Designing a minibinder against a bacterial TetR family transcriptional regulator

Target sequence: MTGRAARRPALKPRKNPEQSRSAETVRMILEGAARVLEEQGLAGYTTNAVAERAGVSVGSVYQYFPGKEALTAALVARETGLLIAAVQEAAEAATPELGLRRIVQAAVAHQMSRPRLALLLDREENRLQLDDNLDAVTRAISSAFLALLGHLEPRPPVEAETAAGDLFALVRGIVDAAGERGERASDALEPRVLRAVFGYLGLPAAMP

Starting binder, 77 residues: MKRLKRFIKKFAKALKKSRKDGSGAQLVNAFFMAQQILSPEEWEQIKKAFSDDDLFQALLKNPGDVYEAFVRAAAKQ

Predicted structure:
């Protein structure tokens, strides 16, 4: 599977029809799971409900995911991967200030696009003891901050690796708290996060 | 590198837990996270690190069918 970064022979085709149907079925099942969680919470979250919502048989769900814990673990990985990809892209911004702003925008958008899903998956990640998953995420995102801080002028008074970790904690803490309060407006949340990040770094006040 | 070593530990822990209690959650999470985070070169090194693990090899053939592959592999032990 090329999405798994499987090694390709010199003339590897992209996907055969059966691999494309399997990948689409997995996407449908994961999206069905996300929608069941959002619509019915943990109480309604069953493999039968997911199959119905995804438009597939229960057997198809079990073919890929032997139980709802496996399905939830895959969904956590999907949502985490989307956030990491967006943050890594932001770290390639033309200036460090723009990159910092784009990381904040990505984190806020990730939370605010599907706030109930984000909350429930955060709780399930803890329940399923996916602690190594969180550590890997923290390091990937902190590396993005660290890369941007290396080009920042004036340099912050805090050692860069410490500052990168602190910025991750700041952003996560504010965004998670907003999610717990049921906030749904990105345009209200983003400026608050930006003020915290830029204030921590001693940079000019955040945008309006 | 540190990222690769952490994923080796993650897969080792997940495989051990799957054999102990039949749970596939951490193993499925490890597979999907590796696909999204590791480079192709790092993923090849994961595959080499577990080349002799029958459960891991069975799961490579069908990573979405973690529980069935684990049950089949565990029954041979």

All structures and changes in binding described here are predictions, not measurements.

1. With p.Ala30Tyr, the binder is predicted to bind the target less tightly than the starting design does. Binder Ala30, in helix 2, has no lasting contact with the target, and the tyrosine variant cannot be placed reliably, so contacts do not explain the loss. One possibility is that a large ring has no room where a methyl group sat. The starting design stays.

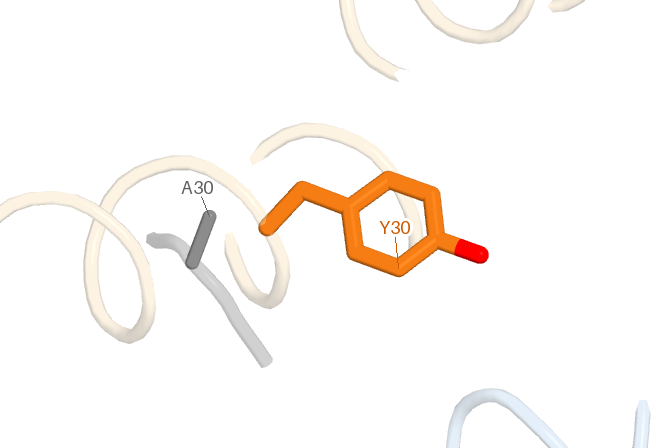
Binder edit p.Ala30Tyr, with the old side chain gray and the new one orange; target residues, blue in these close-ups, are too distant to appear here. Dashes in these pictures mark polar contacts in a single prediction; the text goes by what most predictions agree on, which may be fewer bonds.

2. For variant p.Val28Glu, predicted affinity is lower than for the best design so far. Binder Val28, also in helix 2, rests against target Ala70 and Ala74, whereas glutamate leaves the binding arrangement uncertain. Alanine side chains cannot compensate a carboxylate for the water it sheds, so a charge probably suits this nonpolar patch poorly. The edit is dropped.

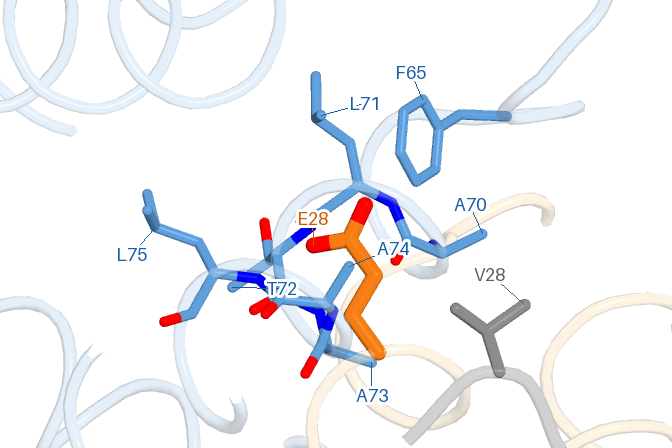
Binder edit p.Val28Glu, overlaid on the earlier design's pose, near target Phe65, Ala70, Ala73 and Ala74.

3. Provided p.Phe32Met + p.Gln36Asp + p.Tyr67Phe are present, the binder's hold on the target is expected to loosen. Beforehand, binder Phe32 in helix 2 lies against target Val26, Phe65 and Ala74. Binder Gln36, a turn further along, hydrogen-bonds to the backbone of target Ala77 and touches Gly81, while binder Tyr67 in helix 5 meets target Pro66. No dependable complex emerges for this candidate. Methionine gives up a flat ring, aspartate is shorter and charged, and phenylalanine lacks the hydroxyl. Any of these could matter, and none is kept.

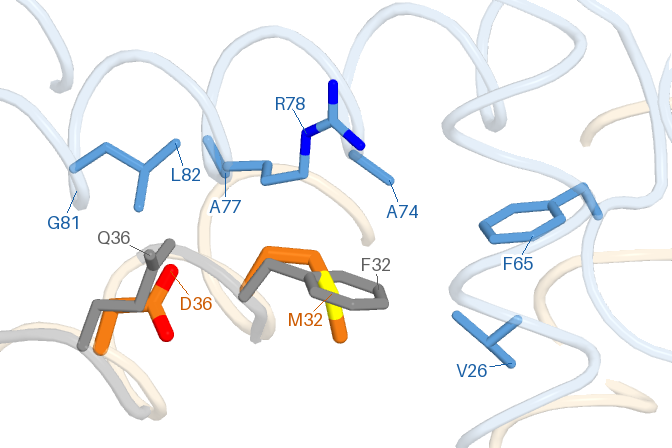
Binder edits p.Phe32Met + p.Gln36Asp, overlaid on the earlier design's pose, with target Val26, Phe65, Ala74, Ala77 and Gly81.

4. The predicted effect of p.Val28Tyr on affinity is strongly beneficial. Where valine touched target Ala70 and Ala74, tyrosine keeps Ala70 and reaches Phe65 and Pro66, and the binder shifts on the target. Aromatic rings pack well against both phenylalanine and proline, so the gain plausibly comes from covering nonpolar surface beyond valine's reach. This candidate becomes the best design so far.

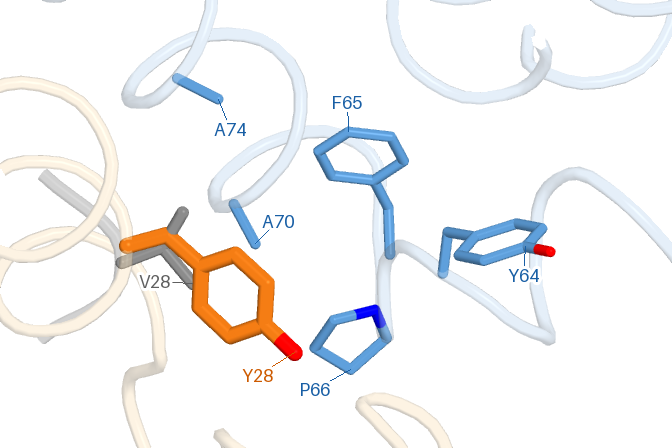
Binder edit p.Val28Tyr with target Tyr64, Phe65, Pro66, Ala70 and Ala74.

5. Following p.Ala25Thr + p.Asn29His + p.Gly64Ser, the target is predicted to be bound about as well as by the best design so far. At binder position 25 in helix 2, threonine, like alanine, only grazes target Glu69, Ala70, Ala73 and Leu130. Binder Asn29 hydrogen-bonds to target Asn133 and the backbone of Ala73, and lies against Leu130. Histidine retains the Asn133 bond and the Leu130 contact but exchanges Ala73 for packing against Ala77. In helix 5, binder Ser64 keeps glycine's backbone bond to target Gln63 and adds further hydrogen bonding and packing there.

As the binder repositions, the salt bridge to target Asp132 passes from binder Lys13 to Lys10, and binder Gln36 loses its bond to target Ala77. Gains and losses may simply cancel. The edits are not carried forward.

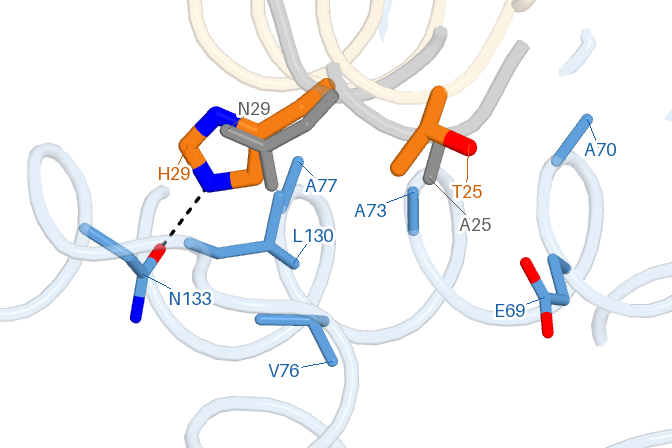
Binder edits p.Ala25Thr + p.Asn29His with target Glu69, Ala70, Ala73, Ala77, Leu130 and Asn133.

6. Predicted binding by the p.Lys10Gln + p.Gln26Lys + p.Asp54Glu variant far surpasses that of the best design so far. In helix 1, binder Gln10 touches target Asp132 as lysine did. In helix 2, binder Lys26 preserves glutamine's hydrogen bond to the backbone of target Gln129, but leans on Gln129 instead of Leu130. Binder position 54, in helix 4, makes no persistent target contact with either acid. The binder also moves. These modest contact changes do not explain so large a gain, and no single edit can take the credit. All three are carried forward.

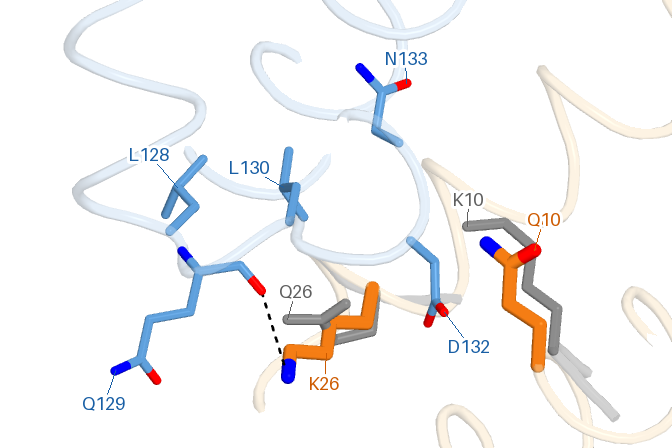
Binder edits p.Lys10Gln + p.Gln26Lys with target Leu128, Gln129, Leu130, Asp132 and Asn133.

7. With p.Tyr28Arg, the binder appears in the prediction to bind much less tightly. Binder Tyr28 covers target Phe65, Pro66 and Ala70, while the arginine variant has no trustworthy placement. Arginine is long enough to span this patch, but it is flexible and charged. Together with the glutamate result, this suggests that the site disfavors charge of either sign. Tyrosine stays.

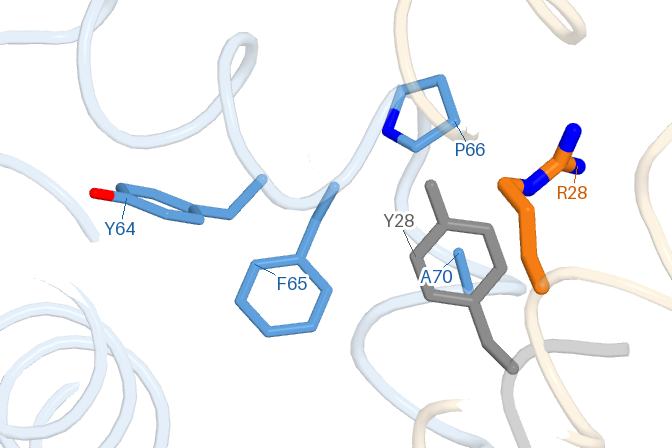
Binder edit p.Tyr28Arg with target Tyr64, Phe65, Pro66 and Ala70.

8. For variant p.Asn29Asp, computed affinity is far lower than for the best design so far. Binder Asn29 nestles among target Ala73, Leu130 and Asn133, hydrogen-bonding to the Ala73 backbone and to Asn133. With aspartate, the complex cannot be modelled with confidence. The two side chains have nearly the same shape, but aspartate carries a charge and cannot donate a hydrogen bond. Histidine, which can donate and is usually neutral, was tolerated alongside other edits in candidate 5. The likely problem is therefore a carboxylate where a neutral donor fits, and asparagine is retained.

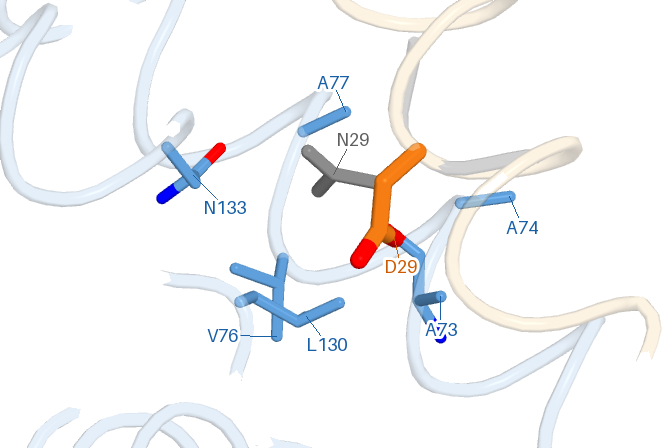
Binder edit p.Asn29Asp, overlaid on the earlier design's pose, with target Ala73, Ala77, Leu130 and Asn133.

9. Provided p.Tyr28Ile is present, the binder's hold is predicted to loosen. Isoleucine touches target Ala70, Ala73 and Ala74, much as the original valine did, and gives up tyrosine's contacts with Phe65 and Pro66. The binder shifts, and its Phe32 loses touch with target Leu30. Being nonpolar seems insufficient at this position, where the reach and flat face of a ring probably matter too. The edit is set aside.

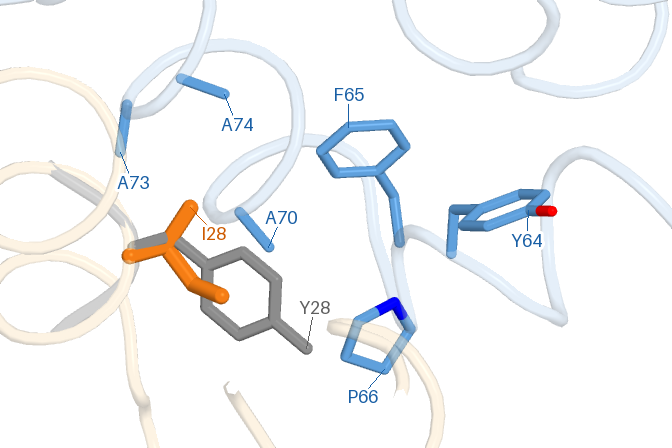
Binder edit p.Tyr28Ile with target Phe65, Pro66, Ala70, Ala73 and Ala74.

10. The expected effect of p.Arg6Leu + p.Gln10His + p.Ala25Ile on affinity is detrimental. Binder Arg6, in helix 1, lies against target Arg139 despite their like charges. Leucine removes that pairing and touches Ala136 as well as Arg139. Binder His10 keeps glutamine's contact with target Asp132, reaches Ala136 and hydrogen-bonds to Asp135. Binder Ile25 adds target Glu69 to alanine's contact with Leu128, and in the shifted complex binder Met33 meets target Asn133.

Each change looks helpful, so the contacts do not account for the result. Added contacts need not mean better predicted binding, since they can carry costs in strain or lost hydration. None of these edits is kept.

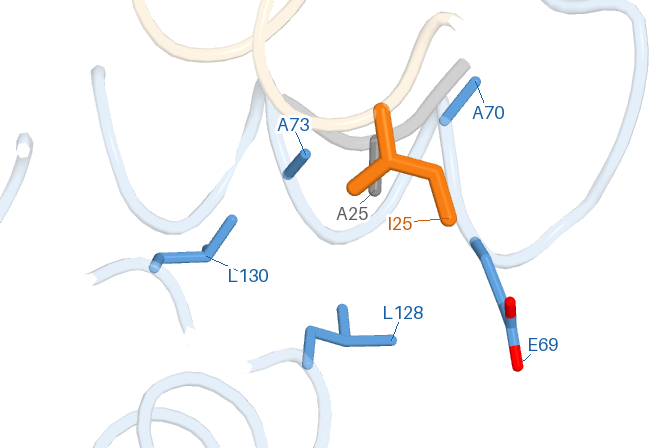
Binder edit p.Ala25Ile with target Glu69, Ala70, Ala73, Leu128 and Leu130.

11. Following p.Leu38Trp, the target is predicted to be bound far worse than by the best design so far. Binder position 38 sits in the loop after helix 2, and neither side chain makes sustained contact with the target. Yet the binder moves, its Arg6 leaves target Arg139, and its Lys13 loses the salt bridge to target Asp132. The bulky indole may disturb the binder's own packing and so displace helix 1. Leucine stays.

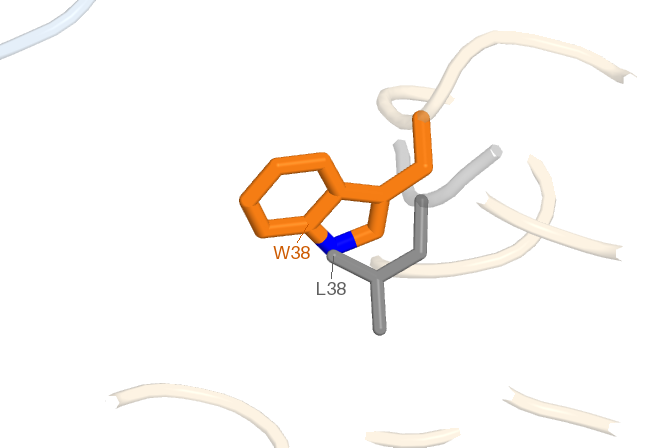
Binder edit p.Leu38Trp, with no target residue near enough to be drawn.

12. Predicted binding by the p.Phe70Met variant resembles that of the best design so far. Binder position 70, in helix 5, has no regular target contact before or after, although the binder's placement changes. Methionine is also sizeable and nonpolar, and may fill phenylalanine's structural role adequately. The edit is not adopted.

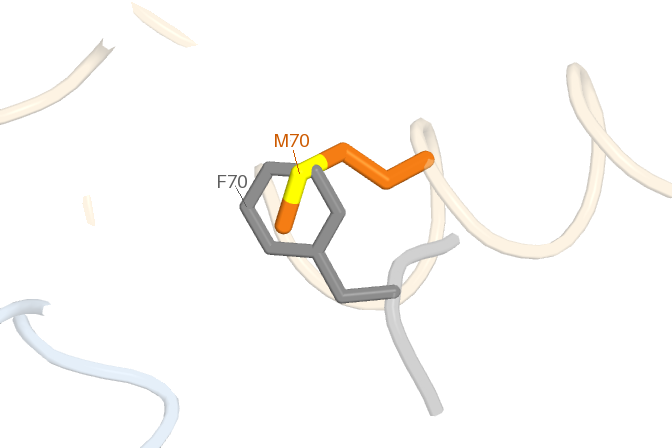
Binder edit p.Phe70Met, with the old binder overlaid on the new pose and no target residue within drawing range.

13. With p.Met33Leu, the binder is predicted to bind more tightly. In helix 2, leucine keeps methionine's contacts with target Ala77 and Thr80 and adds Ala136. Elsewhere, binder Ser23 comes to rest against target Glu69. Leucine is branched, less flexible and well suited to helices, so it may fit among these small side chains with less loss of freedom. This is the new best design so far.

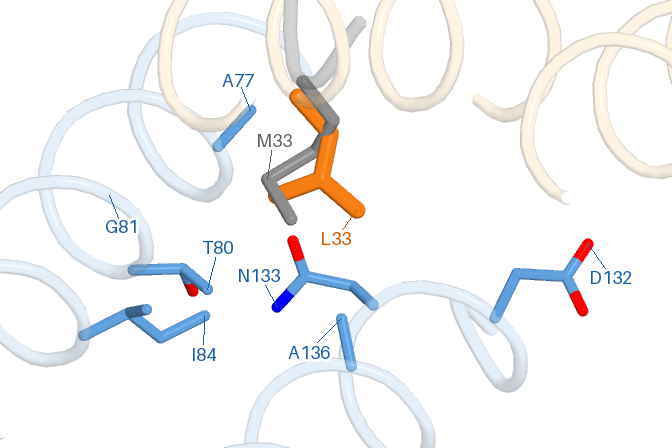
Binder edit p.Met33Leu with target Ala77, Thr80, Ile84, Asn133 and Ala136.

14. For variant p.Arg6Leu + p.Asn29His + p.Ala74Val, modelled affinity is lower than for the best design so far. Binder Leu6 touches target Arg139 without arginine's like charge. Binder His29 keeps asparagine's packing and its bond to target Asn133, and extends to Val76 and Ala77, but loses the backbone bond to Ala73. Binder position 74, in helix 5, has no steady target contact with either side chain.

In the rearranged complex, binder Gln36 bonds to the backbone of target Ala77 and binder Pro63 meets target Tyr64. Meanwhile, binder Ser23 parts from target Glu69, and binder Asp53 and Phe56 both lose target Ser22. This candidate alone cannot show which edit is responsible, and all are dropped.

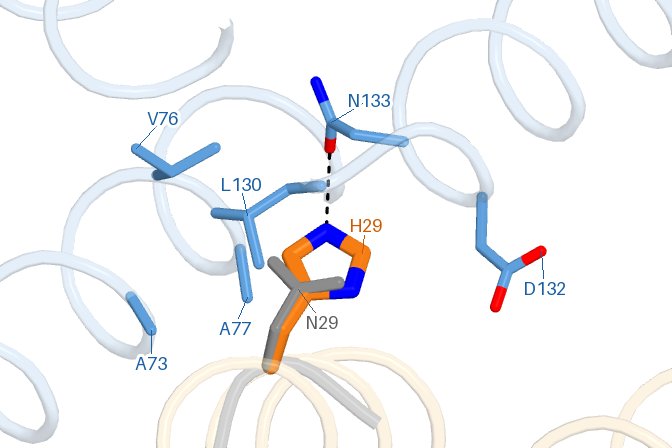
Binder edit p.Asn29His with target Ala73, Val76, Ala77, Leu130 and Asn133.

15. Provided p.Ala74Val is present, even by itself, the binder's hold is expected to loosen. Binder position 74 again stays clear of the target, but the binder shifts. Its Gly64 gains a backbone bond to target Gln63, while its Ser23 loses target Glu69, its Tyr28 loses a hydrogen bond to the backbone of target Tyr64, and its Phe32 loses target Leu30. Valine is bulkier than alanine and less comfortable in a helix, so it may distort the fold behind the interface. It could also account for the decline in candidate 14. Alanine stays.

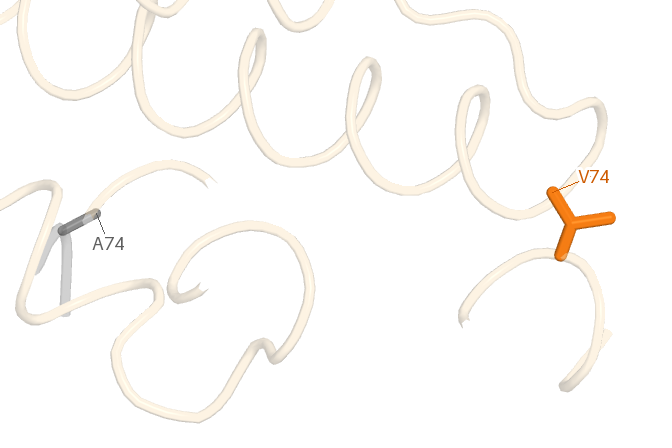
Binder edit p.Ala74Val, with the old binder overlaid on the new pose and no target residue close enough to show.

The best design overall is candidate 13, which carries p.Lys10Gln + p.Gln26Lys + p.Val28Tyr + p.Met33Leu + p.Asp54Glu. It is predicted to bind far better than the starting design, and its interface is modelled with confidence.

Final sequence: MKRLKRFIKQFAKALKKSRKDGSGAKLYNAFFLAQQILSPEEWEQIKKAFSDDELFQALLKNPGDVYEAFVRAAAKQ

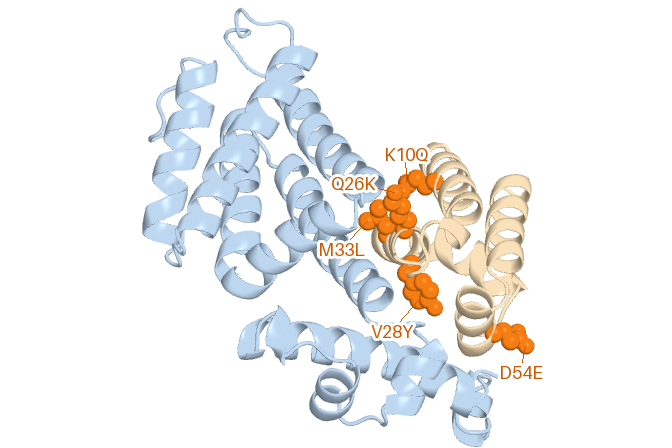
The whole final complex, with the target pale blue, the binder pale orange and the side chains that differ from the start as orange spheres.

The predictions favor a binder whose helix 2 carries the center of the interface. Position 28 does best with tyrosine, which covers target Tyr64, Phe65, Pro66 and Ala70 and hydrogen-bonds to the Tyr64 backbone. Position 29 suits a neutral hydrogen-bond donor, such as asparagine, facing target Ala73 and Asn133. Position 33 prefers leucine to methionine against target Ala77, Thr80 and Ala136. Binder Phe32 fills the nonpolar patch at target Val26, Leu30, Phe65 and Ala74, though it was never changed alone.

Around this center, binder Lys13 forms a salt bridge with target Asp132. In helix 4, binder Asp53 and Gln57 hydrogen-bond to target Ser22 and the Gln63 backbone respectively, while binder Phe56 and Leu60 supply nonpolar packing. These residues were not varied, and binder Gln10, Lys26 and Glu54 are supported only as a set.

The predictions argue against a charge or an aliphatic replacement for tyrosine at binder position 28, and against aspartate at 29. They also disfavor the larger side chains tried at binder positions 30, 38 and 74, which make no steady target contact in the best design but may help keep its binding surface in shape.